The target is the sulfur carrier subunit of molybdopterin synthase from Thermoproteaceae. Its site combines exposed strand residues, a short helix with the loop before it, and the C-terminal tail.

Target sequence: MPRVKLAGVLVALAGGRDEVVLEGATVKEILSALSSISPKLYKRVVGEDGRPRADIYIAVNDVDIRLLSGLNTPVKKDDVVLLLAYIHPG

Starting minibinder, 87 residues: SNEENRRIYGPPLMRLVRRAIAAQNAILKYGGSDEMIRKWHDILNKTSAFIDRRAKKPASPEEVKAFFDEVNAQFDALLAEVAKAAQ

This is the structural model for those sequences.
Amino acid sequence: MPRVKLAGVLVALAGGRDEVVLEGATVKEILSALSSISPKLYKRVVGEDGRPRADIYIAVNDVDIRLLSGLNTPVKKDDVVLLLAYIHPG
Amino acid sequence: SNEENRRIYGPPLMRLVRRAIAAQNAILKYGGSDEMIRKWHDILNKTSAFIDRRAKKPASPEEVKAFFDEVNAQFDALLAEVAKAAQ
Repeated sequence: MPRVKLAGVLVALAGGRDEVVLEGATVKEILSALSSISPKLYKRVVGEDGRPRADIYIAVNDVDIRLLSGLNTPVKKDDVVLLLAYIHPG
Repeated sequence: SNEENRRIYGPPLMRLVRRAIAAQNAILKYGGSDEMIRKWHDILNKTSAFIDRRAKKPASPEEVKAFFDEVNAQFDALLAEVAKAAQ
């Protein structure tokens, strides 16, 4: 199963874990699987419309998914998915 | 091309993101000010805008290097600011 690295404020929402293993063959499926770790983690990353929130950075094997196929980017079992949530003032 | 975009933008963007993670971790650990957090956010927002602009007006490799040299320096300065405030 692919490894999902969490950065910044997302680590607290995963109970202090900075890496989890999730099932999914695409980035979209990996994001859907976040709810199995924590409903709060899922809701922080995925908005009400089912898309990642605008303040979430996503990469596969150190490549920004904007430079790949976005949410349809394939994810293989040895791949690493990085998720970073932006911090905000106040 | 997509492959060319990945080659030109990919590595410098990931280097920036590693700095962004380090700065965020330092802010969370040592208690950064709202101003430090705004700087962090502004650096990432301008980077996102630069990346998004590639579809209409691709930057030259020289422009990409100049842009990422600047934003990397901004994160390095932010990290130093956080470390100094923690003393």

Two binder helices cover the site, from target D62 to S69 at one end, across Y57, L82 and L84, to the tail, Y86 to G90. All structures and outcomes here are inferred from computer predictions rather than measured. Each mutant is compared with its parent, the best design up to that point.

## Mutant 1

Y9->L, M14->R and V17->Y replace first-helix binder residues that touch target L67, D62 and Y57, respectively. With these in place, the target is predicted to be engaged far worse than by the parent. Y17 meets target L82 instead of Y57, and binder R6 loses target L67. The bulky tyrosine may displace the helix, though no replacement is isolated.

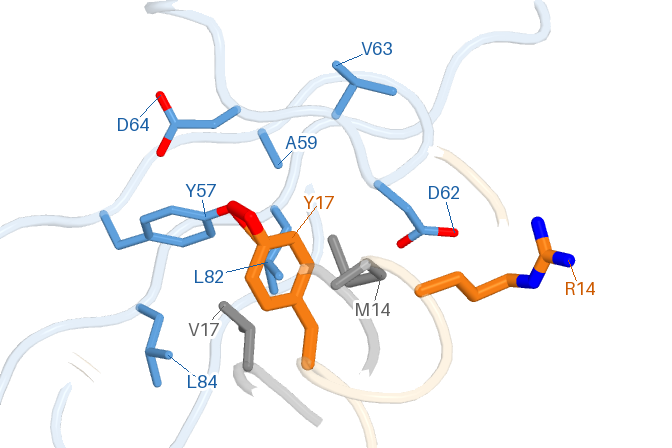
V17->Y and M14->R near target Y57, D62 and L82, with old side chains gray, new ones orange and target residues blue. Throughout, dashed lines are the polar contacts of just the one model drawn; some don't hold up in repeat predictions, and the text doesn't count them.

## Mutant 2

L28->P changes a contact with target G8, V9 and I87, and I37->E one with target I87, H88 and P89. As long as both are included, the binder is expected to fall far behind the parent. No reliable pose emerges. Proline in a helix and charge against a largely nonpolar surface are both plausible causes.

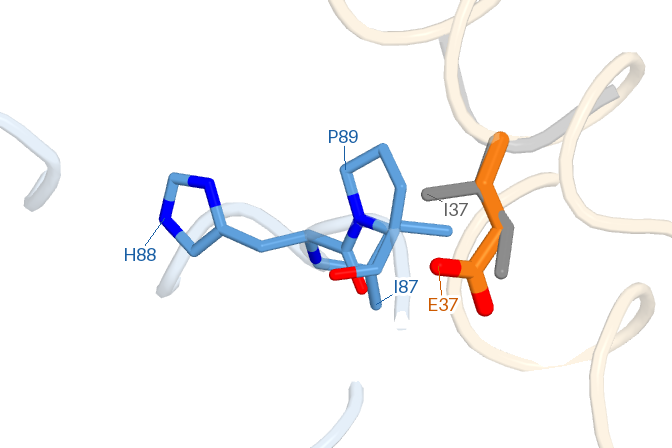
I37->E beside target I87, H88 and P89, with the mutant laid onto the parent's pose.

## Mutant 3

W40->L replaces the ring lying against target L84, Y86 and I87, while I51->Y alters a contact with target R66. Introducing the pair is predicted to lower binding sharply. The binder's placement becomes uncertain, perhaps because leucine cannot cover the tail as tryptophan does.

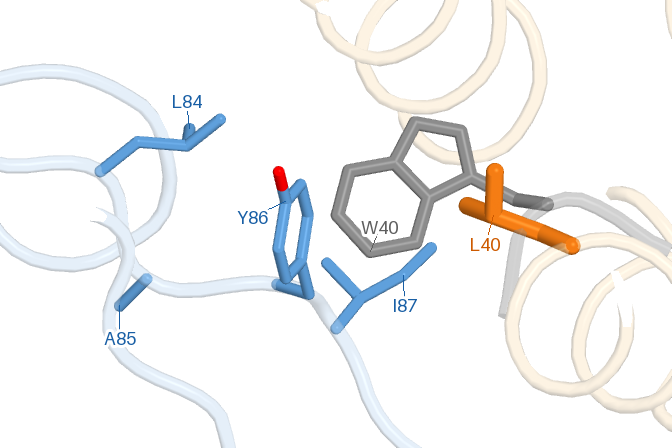
W40->L beside target L84, Y86 and I87.

## Mutant 4

R18->L, D34->G and L44->S come together. Binder R18 grazes target D62, D34 holds target P89 and the G90 backbone, and L44 rests on target Y86. The set is predicted to reduce affinity greatly relative to the parent. There is no dependable pose, but the smaller side chains may leave the tail unsupported.

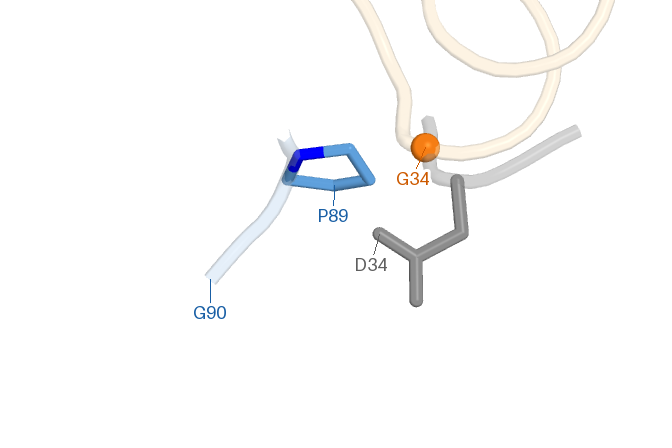
D34->G beside target P89 and G90.

## Mutant 5

M14->R changes the contact with target D62, and H41->W that with target Y86 and H88. This binder is a stronger predicted hit and becomes the parent. R14 forms a salt bridge with target D62, while W41 keeps the hydrogen bond to target H88 and reaches P89. Binder N2 and N5 gain hydrogen bonds to target S69 and the L67 backbone. Charge pairing, the broader ring or both may help.

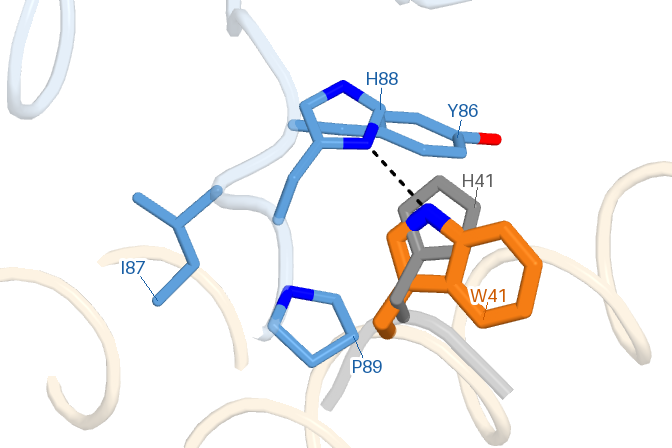
H41->W beside target Y86, H88 and P89.

## Mutant 6

R6->F replaces a residue against target V63 and L68, and N45->M one that skims target Y86. With both in place, modelled engagement is far worse than the parent's. F6 retains only target V63, and M45 settles on target Y86. Binder N2 and N5 lose their hydrogen bonds, suggesting that the start of the first helix shifts.

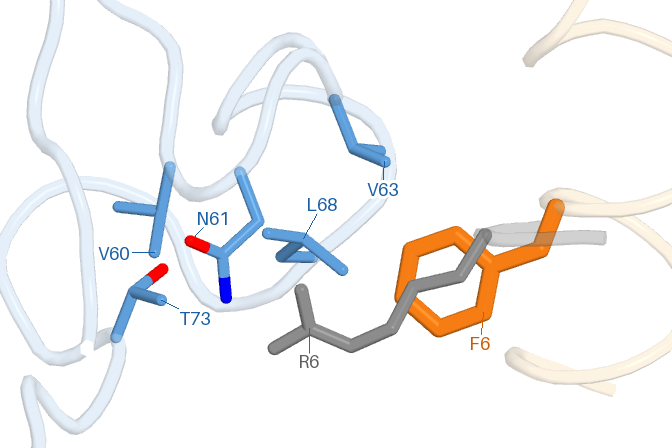
R6->F near target V63 and L68.

## Mutant 7

Q24->L and S48->M replace hydrogen-bonding residues: Q24 bonds to the backbone of target V9 and A85, and S48 to target R66. With these included, the binder is expected to underperform the parent by a wide margin. Its position cannot be assigned with confidence. Neither new side chain can reproduce those bonds, a likely cost.

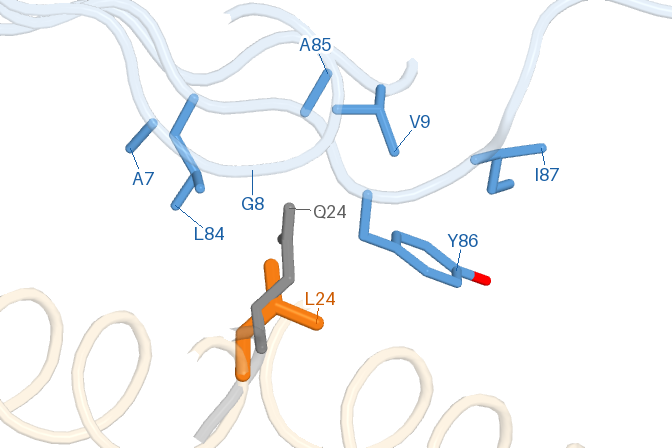
Q24->L among target G8, V9, A85 and I87.

## Mutant 8

N2->W alters the contact with target L68 and S69, and N5->V the hydrogen bond to the target L67 backbone. Introducing them lowers computed binding steeply. W2 moves onto target L67, which V5 hardly reaches, and binder R14 loses its salt bridge. Valine's lack of a hydrogen-bonding side chain may contribute.

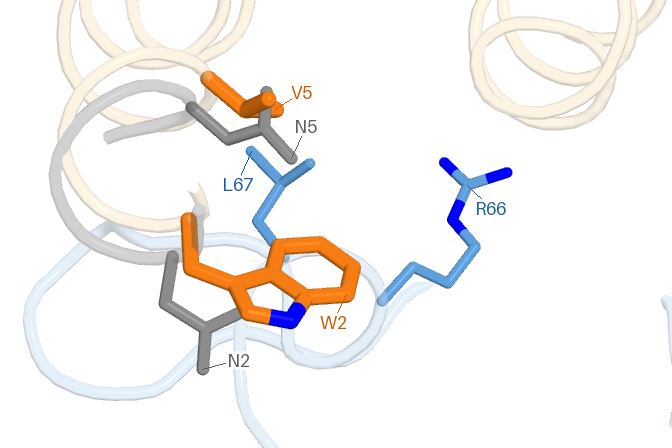
N2->W and N5->V near target R66 and L67, with the old binder laid onto the new pose.

## Mutant 9

Q24->L is paired with S48->D, again replacing the partners of the target's V9 and A85 backbone and of its R66. Compared with the parent, the pair is predicted to reduce affinity greatly. D48 forms a salt bridge with target R66, but L24 touches only target I87, and binder I21 loses target L82 and L84. The new charge pair apparently cannot offset these losses.

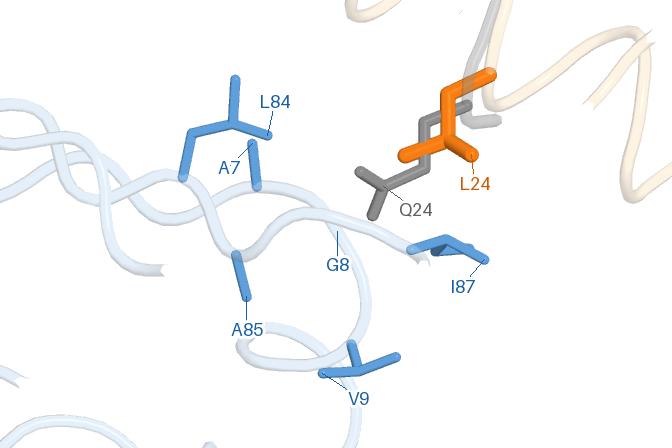
Q24->L near target V9, A85 and I87.

## Mutant 10

N5->S shortens the side chain bonded to the target L67 backbone, and R54->Y changes one that only brushes that leucine. This binder is a comparable predicted hit, so the parent stays. S5 keeps the hydrogen bond and Y54 remains peripheral, suggesting that a hydroxyl suffices at position 5.

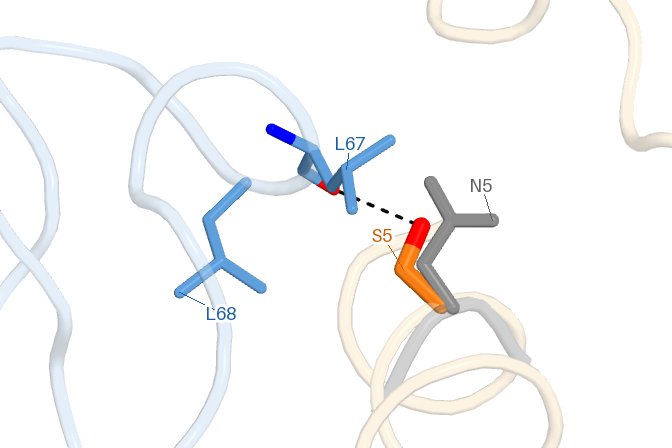
N5->S beside target L67 and L68.

## Mutant 11

L13->R and A20->M affect light contacts, the first with target Y57, D62 to D64 and L67, the second with target L84. With these in place, predicted engagement is far worse than the parent's. R13 gains no firm partner and M20 meets target Y57, while binder V17, I21 and Q24 each lose some packing. Crowding is a possible cause.

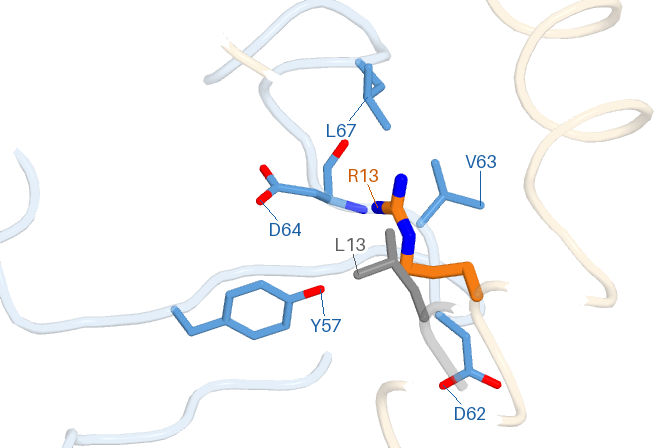
L13->R near target Y57, D62, D64 and L67.

## Mutant 12

Q24->L replaces the amide bonded to the target V9 and A85 backbone, and L28->E the leucine against target G8 and V9. As long as both are included, the binder is expected to underperform the parent. L24 rests on target I87, which E28 scarcely reaches, and binder I21 again loses target L82 and L84. Every mutant carrying L24 falls behind, pointing to glutamine's hydrogen bonds, although that replacement never appears alone.

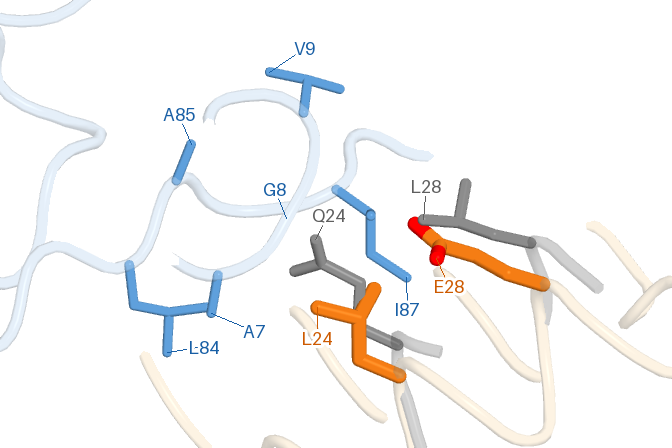
Q24->L and L28->E near target G8, V9, A85 and I87.

## Mutant 13

R14->H and D52->S replace the residues in salt bridges with target D62 and R66. Introducing them is predicted to lower binding severely. H14 still hydrogen-bonds to target D62, but S52 nearly loses target R66. Neutral polar groups seem a poor substitute for at least one of these charges.

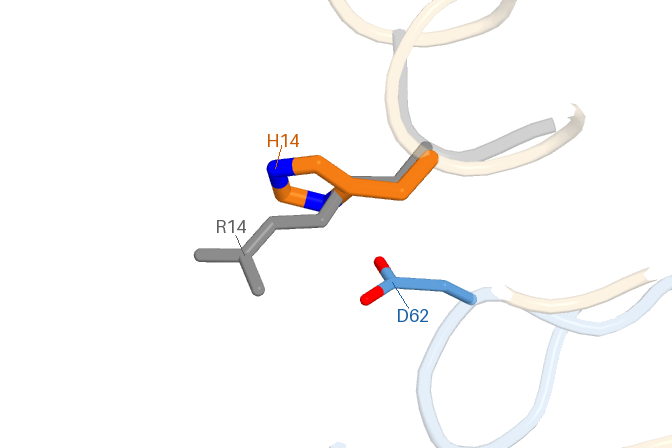
R14->H beside target D62.

## Mutant 14

N2->P changes the contact with target L68 and S69, and L44->M that with target Y86. The pair is predicted to enhance affinity over the parent, and both are carried forward. P2 makes little contact, and M44 meets target Y86 much as leucine does, so the contacts do not explain the gain. Flexible methionine may fit better, and proline is often tolerated at the start of a helix.

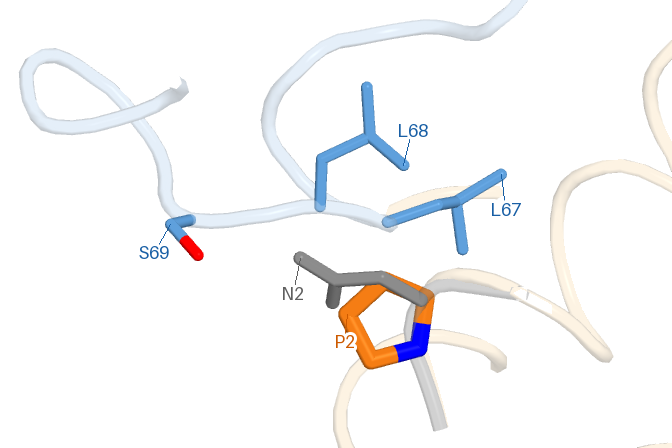
N2->P near target L67, L68 and S69.

## Mutant 15

P2->N and R54->V change marginal contacts near target L67, while W41->Q replaces the ring against target Y86, H88 and P89. This binder is a stronger predicted hit and becomes the parent. N2 regains target L68 and S69, Q41 hydrogen-bonds to target H88 and the I87 backbone, and V54 stays peripheral. Binder M44 also reaches target Y57. Hydrogen bonding may matter more than ring size at position 41, though the credit cannot be divided.

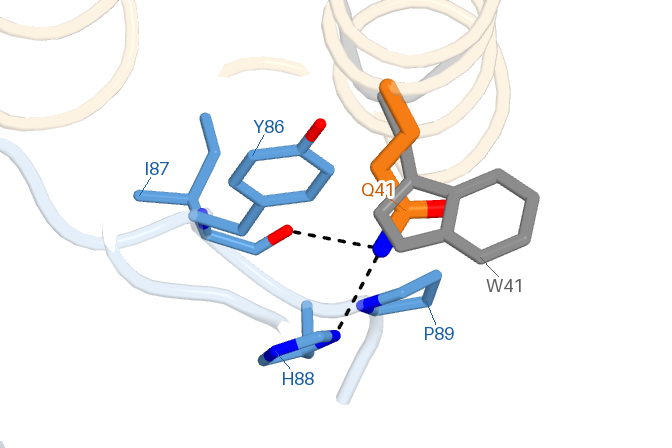
W41->Q beside target Y86, I87, H88 and P89.

## Mutant 16

N2->P, V17->A and N25->D come together. Binder N2 meets target L68 and S69, V17 lies against target Y57, and N25 grazes target G8. With these in place, the target is predicted to be engaged about as well as by the parent, which is retained. All three new residues make only glancing contact, so the contacts of N2 and V17 appear dispensable here.

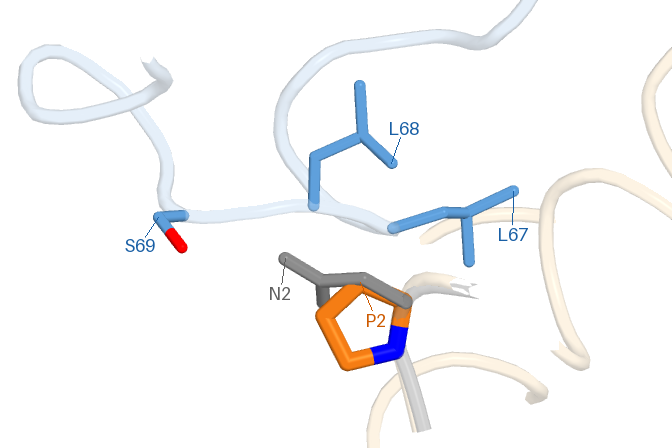
N2->P beside target L67, L68 and S69.

## Overall assessment

The best design is mutant 15, predicted to bind far better than the start. It differs by M14->R, H41->Q, L44->M and R54->V.

Final sequence: SNEENRRIYGPPLRRLVRRAIAAQNAILKYGGSDEMIRKWQDIMNKTSAFIDRVAKKPASPEEVKAFFDEVNAQFDALLAEVAKAAQ

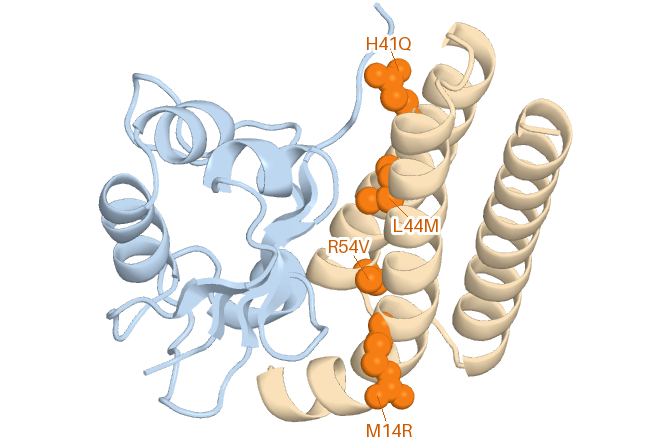
The final complex, with the target pale blue, the binder pale orange and side chains that differ from the start as orange spheres.

The predictions favor a nonpolar cradle for the target's tail and neighbouring strands, built from binder I21, L28, I37, W40 and M44. Within it, they favor polar groups that reach the target backbone: Q24 to V9 and A85, Q41 to I87, and D34 to G90. Alongside, they favor complementary charges, with binder R14 facing target D62, and binder D52, supported by S48, facing target R66. A small hydrogen-bond donor at binder position 5, asparagine or serine, suits the target L67 backbone.

Binder position 54 appears permissive, and position 2 accepts asparagine or proline. Because replacements always come in groups, the cautions are inferences. The predictions disfavor leucine at binder position 24, proline at 28, acidic residues at 28 or 37, smaller side chains at 40 or 44, loss of the paired charges, and aromatic or bulkier replacements at 2, 6, 13, 17 or 20.